The target was a protein of the nuclear transport factor 2 family, from the Bacteroidota/Chlorobiota group. Its site lay mostly on β-strands and the adjoining loops, with hydrophobic side chains set among polar and charged ones. Every structure and outcome here was predicted by a model, and none was measured in an assay.

Target sequence: MHAYRHHIVWSIWLGAIVISAGCINPFAPGEAEGDPFENFLGDPTTIEGYYQRFQNAYQLRDTTLYGPLIHPEFLFTFRDFEQNVDITWGRAEEMWATYNLFLNSAEIQMQWNNIISRQANVENTFSQVVRRFSLIVVLQGSDVLRTDGSANFVLTRADSSANWQLISWRDESDL

Starting nanobody: QVQLVESGGGLVQPGRSLRLSCAASGYTFIIPYMAWYRQAPGKQRELVASIIRSGGTLYADSVKGRFTISRDNGKNTVYLQMNSLKPEDTAVYYCNVNLEDYWGQGTQVTVSS

Folding the sequences together gives this model.
């Protein structure tokens, strides 16, 4: 996931100056009760529903669905294989990188695969999950990027009735 | 350059206690996720306990009730209080921050039976 996000962001900044005024508030809460679309998106109070919402946010290319999934103190970590070092960025960079990915993609197909490990505290307010994924990105210029990998997710919430949010993500793409 | 320095290991008898600490330096922010891992000879490194900035904690089943993870956010330092130690707890203990693939030298804990 990180390799395409990193590469796409760099390419966009170097090659195109198209400033989209995105006036969408990605943090606006959804208020529709019994909404069939909300049911389709997944129950954000469950780990399974969190992954479903993450996948749907990617496939719909919708940062207003993605933003609420990301904790204010979020850190994303990935290996830069050209420099052979880990790079980290915070929520602001995550939202910007994701917005640019969504804007410059014609299609995104994301699939969550097998769970490698999952642990949660007894209060069910802190969960750590390592899970495989497959990602296909069709860029606006018809290039197709394919990757598989694993995501190490650290999820947290205030109490057992609250929505889960991602506070730390280590991406291990196979590329 | 970031640096992780683990300390507090040693040789102890079963039933005794040890307190580990790990100072993380080179960060300009309060670290969102810190953890203790351990690796016994011939085994893979395994998660022992983790803690997030807000104080939420998670423990491996094998240490639950005996070990307590804590942190000092102002110092970016994580601690592991290990009570009722067993020979099975013998390992090199490592701290980890932000799920990074960066590891210090670790600190040896040996529980002799």
């Amino acid at each position: 996931m990180h390799a395409y996000r990193h590469h796409i962001v760099w390419s966009i900044w170097l090659g195109a100056i198209v400033i989209s005024a995105g006036c969408i508030n990605p943090f606006a809460p959804g208020e529709a009760e019994g909404d069939p679309f909300e049911n389709f998106l997944g129950d954000p109070t469950t780990i399974e529903g969190y992954y479903q919402r993450f996948q749907n946010a990617y496939q719909l290319r919708d940062t207003t669905l993605y933003g609420p999934l990301i904790h204010p103190e979020f850190l994303f970590t990935f290996r830069d294989f050209e420099q052979n070092v880990d790079i980290t960025w915070g929520r602001a960079e995550e939202m910007w990188a994701t917005y640019n990915l969504f804007l410059n993609s014609a299609e995104i197909q994301m699939q969550w695969n097998n769970i490698i490990s999952r642990q949660a505290n007894v209060e069910n307010t802190f969960s750590q999950v390592v899970r495989r994924f497959s990602l296909i990105v069709v860029l606006q210029g018809s290039d197709v990027l394919r990757t598989d990998g694993s995501a190490n997710f650290v999820l947290t919430r205030a109490d057992s009735s609250a929505n889960w949010q991602l506070i730390s993500w280590r991406d291990e793409s196979d590329l | 350059q970031v640096q992780l320095v683990e300390s507090g290991g040693g040789l102890v008898q079963p039933g005794r206690s040890l307190r580990l600490s790990c100072a993380a330096s080179g960060y300009t922010f309060i670290i969102p996720y810190m953890a203790w891992y351990r690796q016994a000879p011939g085994k893979q490194r395994e998660l022992v306990a983790s803690i997030i900035r807000s104080g939420g904690t998670l423990y491996a089943d094998s240490v639950k009730g005996r070990f307590t993870i804590s942190r000092d956010n102002g110092k970016n330092t994580v601690y592991l209080q290990m009570n009722s130690l067993k020979p099975e707890d013998t390992a090199v203990y490592y701290c980890n921050v932000n799920l990074e693939d960066y590891w210090g030298q670790g600190t040896q804990v040996t529980v002799s039976s």

Residues are numbered sequentially along each chain, not by an antibody scheme. At the start, the binder's Tyr33, Ser50, Ile52 and Leu58 gathered around target Phe126. Binder Phe29 and Pro32 rested on target Leu75, while binder Arg53 and Asp101 formed salt bridges with target Glu73 and Arg79, respectively. Each change was made to the running best and judged against it.

## Trial 1: Asn98→Tyr

Binder Asn98, in CDR3, made a hydrogen bond through its backbone to target Thr77. With tyrosine there, the design ranked far worse. The model could not place it reliably, and a possible reason is that the rigid ring needed more room than the interface offered.

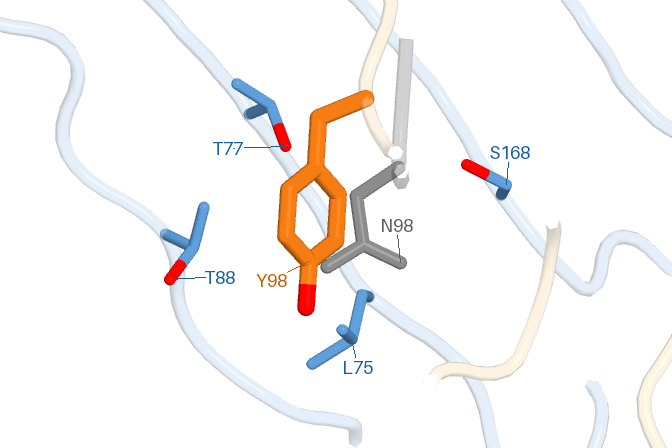
Asn98→Tyr laid onto the earlier pose, with the old side chain gray, the new one orange, and target Leu75, Thr77, Thr88 and Ser168 blue. Throughout, dashed lines are the polar contacts of just the one model drawn; the text follows the consensus of the predictions, so the two can differ.

## Trial 2: Leu58→Asn

In CDR2, Leu58 lay against target Gln119, Ala120, Phe126 and Ser127. The change to asparagine was predicted to be severely damaging, leaving the binding mode uncertain. Asparagine is similar in size but polar, so it probably gave up hydrophobic contact with target Phe126.

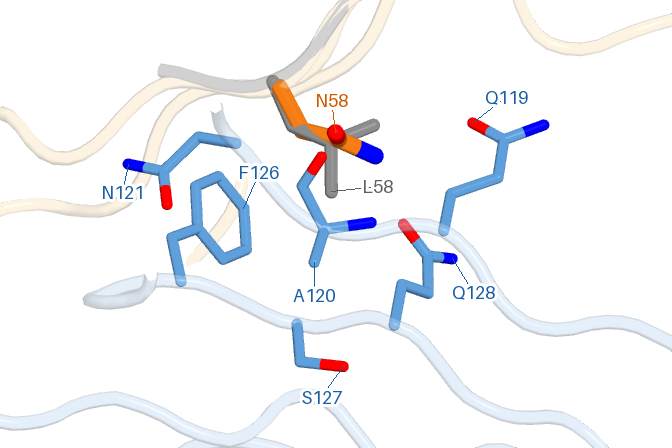
Leu58→Asn on the earlier pose, beside target Gln119, Ala120, Phe126 and Ser127.

## Trial 3: Asn98→Gln

This change lengthened binder Asn98, whose backbone bonded to target Thr77, by one methylene. The variant ranked better and became the running best. Gln98 hydrogen-bonded to target Ser168 and the backbone of target Leu75, and its own backbone bonded to target Arg170. Nearby, binder Glu100 gained a hydrogen bond to target Thr77, while binder Asp101 lost its salt bridge. A flexible amide apparently suited these polar partners better than a bulky ring had.

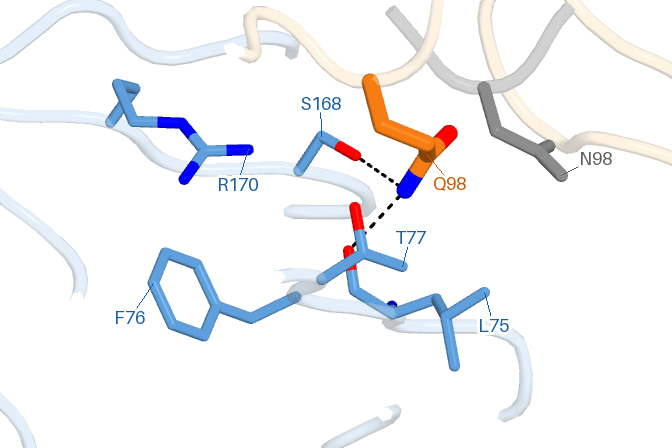
Asn98→Gln among target Leu75, Thr77, Ser168 and Arg170.

## Trial 4: Gly56→Trp

Gly56, in CDR2, only grazed target Phe126. Tryptophan in its place came out far behind in the prediction. No dependable complex emerged, perhaps because the broad indole could not be accommodated beside the target's loops.

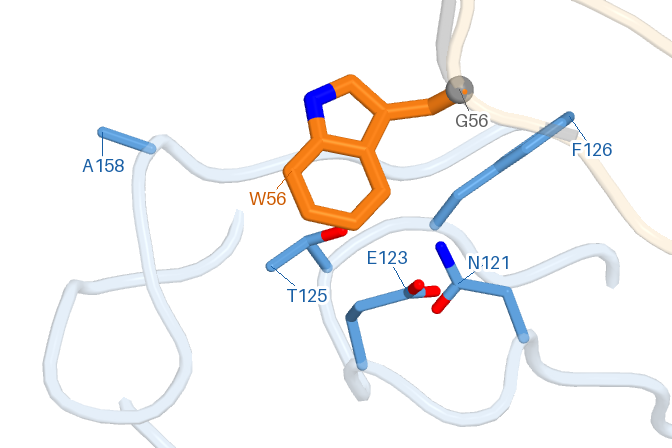
Gly56→Trp on the earlier pose, near target Asn121, Thr125 and Phe126.

## Trial 5: Ser50→Tyr

In the running best, binder Ser50 hydrogen-bonded to target Gln128. Tyrosine was expected to hurt greatly, and its contacts could not be established. Its hydroxyl sits much farther from the backbone, so it probably lost that bond while crowding its neighbours.

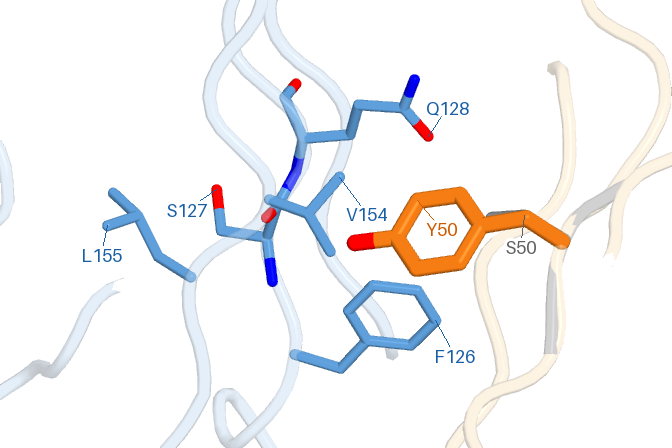
Ser50→Tyr on the earlier pose, with target Phe126, Gln128 and Val154.

## Trial 6: Gly56→Tyr

Binder Gly56, at the fringe of target Phe126, was next changed to tyrosine. The design ranked far worse and had no well-defined placement. As with tryptophan, a stiff aromatic group close to the backbone may have been the obstacle.

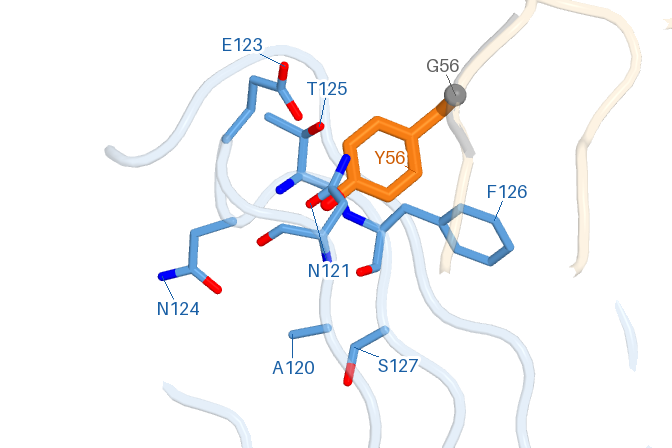
Gly56→Tyr on the earlier pose, near target Asn121, Glu123, Thr125 and Phe126.

## Trial 7: Ile52→Met

Ile52, in CDR2, touched target Phe126 and Ile167. Methionine was predicted to be highly damaging, with no trustworthy arrangement of the two proteins. Both side chains are hydrophobic, which suggests that the compact, branched shape of isoleucine mattered.

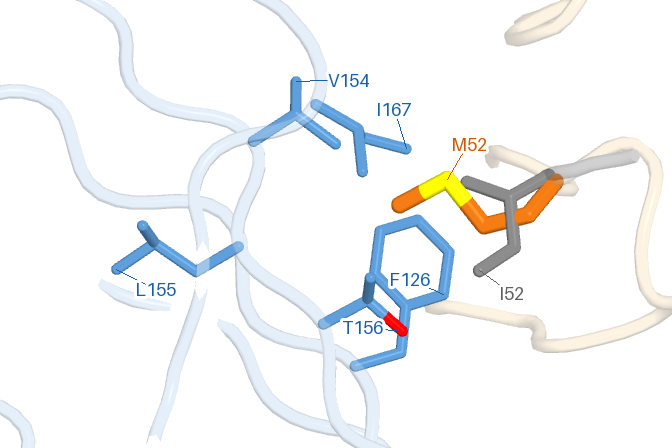
Ile52→Met on the earlier pose, with target Phe126, Thr156 and Ile167.

## Trial 8: Tyr33→Phe

Tyr33, in CDR1, lay against target Gln128 and Val154 and hydrogen-bonded to that glutamine. Phenylalanine came out far behind, and the model was unsure how it docked. Since only the hydroxyl had been removed, loss of the hydrogen bond was the likely cause.

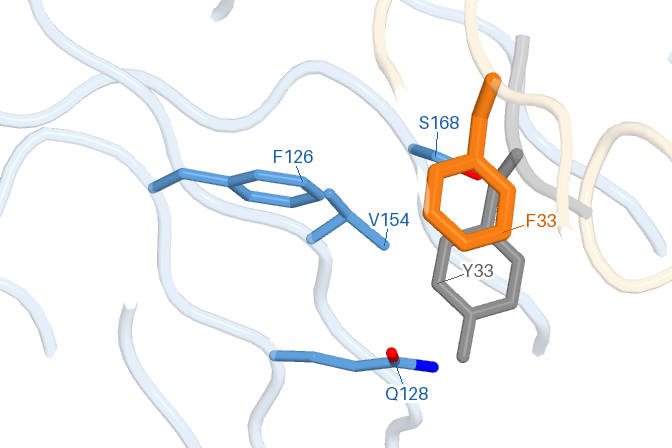
Tyr33→Phe with target Phe126, Gln128, Val154 and Ser168.

## Trial 9: Pro32→Glu

Pro32, also in CDR1, rested on target Leu75. The glutamate variant ranked far worse and could not be positioned with confidence. It may have loosened the loop, which proline restrains, as well as bringing a charge up to a hydrophobic side chain.

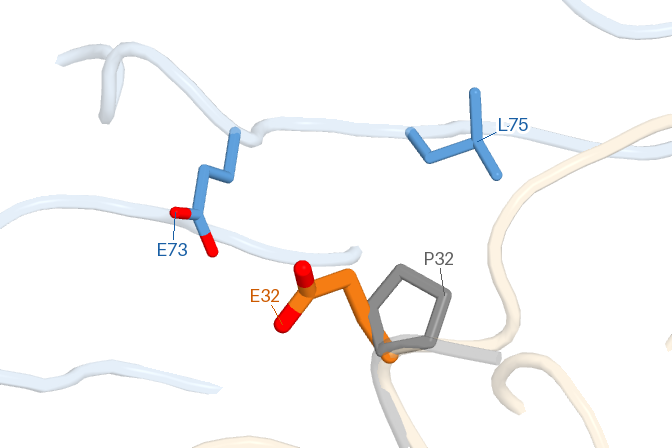
Pro32→Glu on the earlier pose, beside target Glu73 and Leu75.

## Trial 10: Gly56→Lys

Lysine replaced binder Gly56, which still made only glancing contact with target Phe126. The change was predicted to be advantageous and was carried forward alongside Gln98. Lys56 lay along target Thr125 and Phe126 and hydrogen-bonded to the backbone of target Arg157. Its slender, flexible chain could plausibly fit where the aromatic rings could not, and its amine suits a backbone carbonyl. Elsewhere, the binder's N-terminus gained hydrogen bonds to target Arg79, Asn84 and Asp86, while binder Gln98 lost those it had made in trial 3.

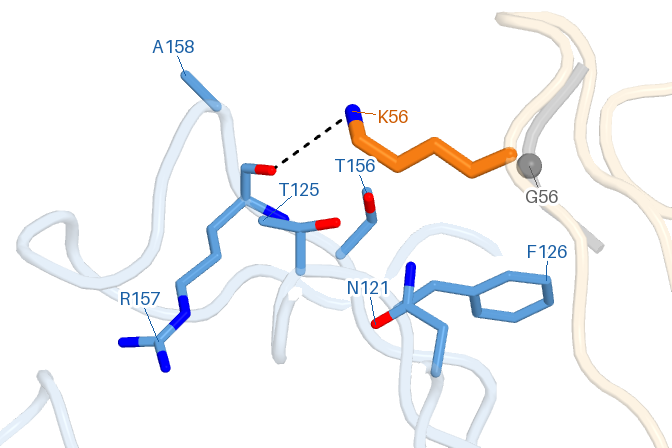
Gly56→Lys with target Thr125, Phe126 and Arg157.

## Trial 11: Ile52→Leu

Binder Ile52 now contacted target Phe126 and Thr156. Its isomer leucine was expected to hurt badly and yielded no reliable complex. Together with the methionine result, this suggested a need for isoleucine's branch at the β-carbon, beyond size or hydrophobicity.

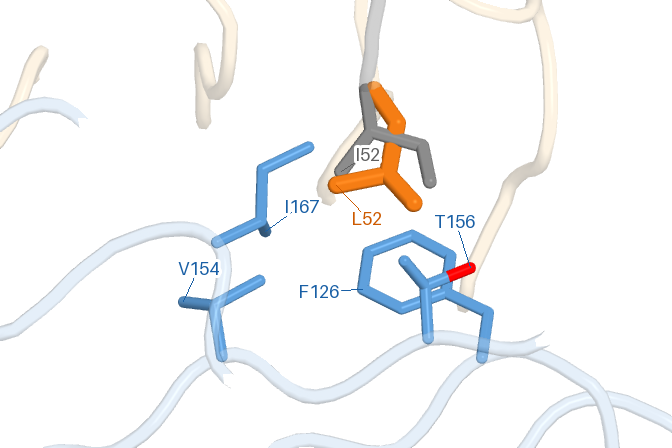
Ile52→Leu on the earlier pose, with target Phe126, Val154, Thr156 and Ile167.

## Trial 12: Glu100→His

Glu100, in CDR3, lay against target Arg170 and near the like charge of target Asp171. Histidine ranked far worse, with the binder's position left in doubt. The acid may have gained more from the target's nearby arginines than it lost through repulsion.

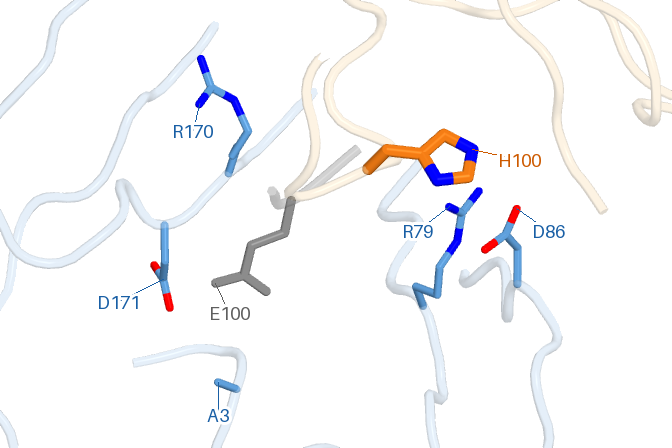
Glu100→His on the earlier pose, among target Arg79, Asp86, Arg170 and Asp171.

## Trial 13: Tyr27→Gln

Tyr27, in CDR1, lightly brushed target Leu75 and Thr77. Glutamine was predicted to be tolerated, ranking about level with the running best, and was not kept. Gln27 made no consistent contact with the target, although some packing shifted elsewhere. The ring apparently contributed little in this design.

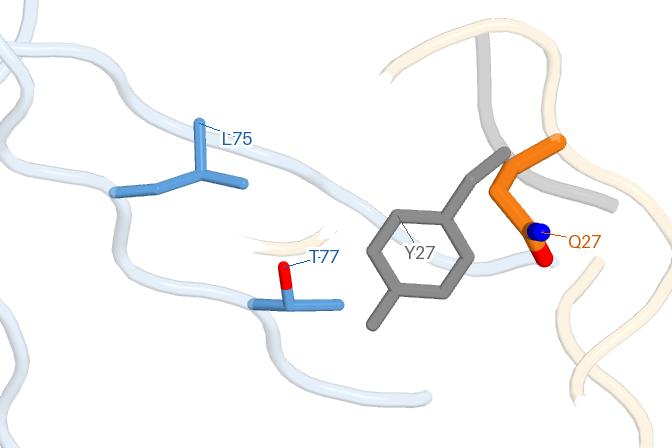
Tyr27→Gln near target Leu75 and Thr77.

## Trial 14: Gln98→Asn

Binder Gln98 now hydrogen-bonded to target Asn152 and Arg170 and also touched target Val154 and Ser168. Restoring asparagine came out ahead and gave a new running best. Asn98 hydrogen-bonded to target Thr77, Ser168 and the Leu75 backbone, and through its own backbone to target Arg170. Binder Leu99 moved from target Thr77 and Phe78 onto Asn152 and Val154.

This reversed the preference seen in trial 3. The better amide seemed to depend on the rest of the binder: in each comparison, it was the one that reached target Ser168 and the Leu75 backbone with hydrogen bonds.

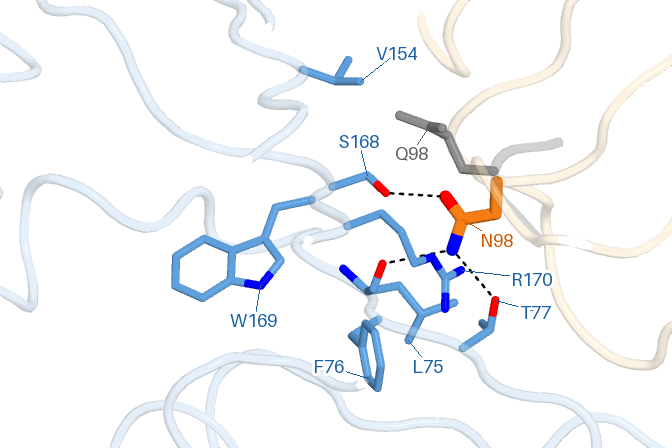
Gln98→Asn among target Leu75, Thr77, Ser168 and Arg170.

## Trial 15: Leu99→Asp

Leu99, in CDR3, nestled against target Asn152, Val154, Trp169 and Arg170, with its backbone bonded to that arginine. Aspartate ranked worse. It sat instead on target Thr77, close to the negative charge of target Asp86, and binder Arg53 lost its salt bridge. Lost hydrophobic packing and charge repulsion probably both contributed.

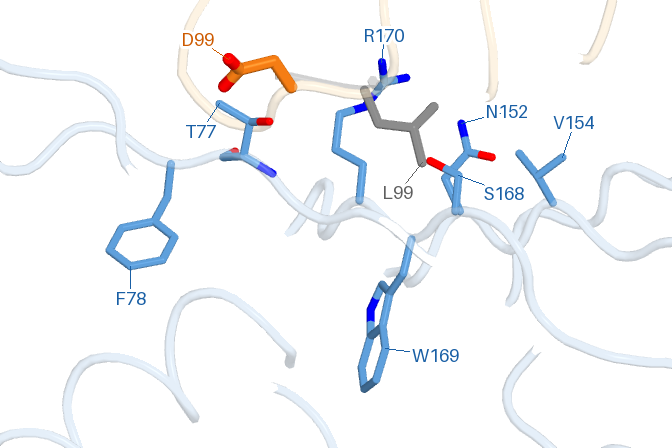
Leu99→Asp with target Thr77, Asn152, Val154, Trp169 and Arg170.

## Trial 16: Ile51→Met

Ile51, in CDR2, had only marginal contact with target Phe126. Methionine came out behind in the prediction. Its contact was just as marginal, so the local picture did not explain the result. Among several shifts elsewhere, binder Lys56 lost its bond to target Arg157, suggesting an indirect effect.

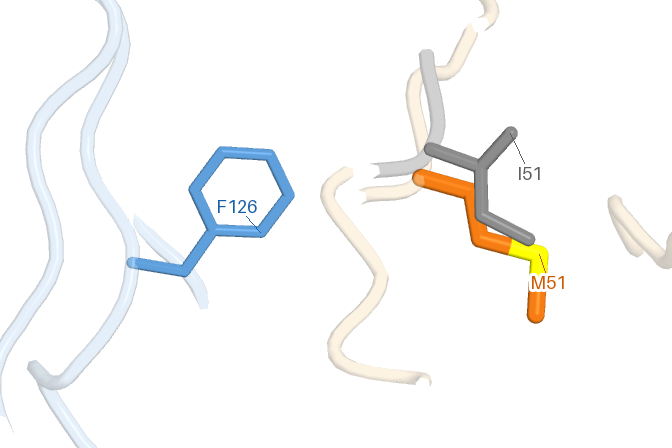
Ile51→Met near target Phe126.

## The overall best design

The best design came from trial 14: QVQLVESGGGLVQPGRSLRLSCAASGYTFIIPYMAWYRQAPGKQRELVASIIRSGKTLYADSVKGRFTISRDNGKNTVYLQMNSLKPEDTAVYYCNVNLEDYWGQGTQVTVSS

It ranked far better than the start, and its interface was predicted with confidence. Because position 98 had returned to asparagine, Gly56→Lys was the only net change.

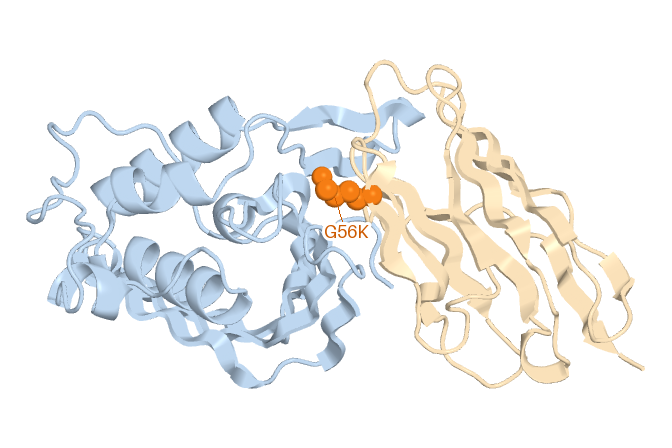
The whole final complex, with the target pale blue, the binder pale orange and the Gly56→Lys side chain as orange spheres.

## What this target wants from a binder

Around target Phe126, the predictions favored closely fitted side chains from CDR2: isoleucine at binder position 52, leucine at 58, and at 56 a flexible lysine able to reach the backbone of target Arg157. Target Gln128 was best served by the hydroxyls of binder Tyr33 and Ser50, and target Leu75 by binder Pro32. In CDR3, they favored an amide at 98 (asparagine when Lys56 was present), a hydrophobic leucine at 99 against target Val154, and glutamate at 100, which formed a salt bridge with target Arg79 in the final complex.

The predictions disfavored aromatic bulk at binder positions 50, 56 and 98, the polar or acidic replacements tried at 32, 58 and 99, and histidine at 100. Even conservative changes at 33, 51 and 52 were expected to hurt, so keeping a residue's chemical class was not enough on this surface.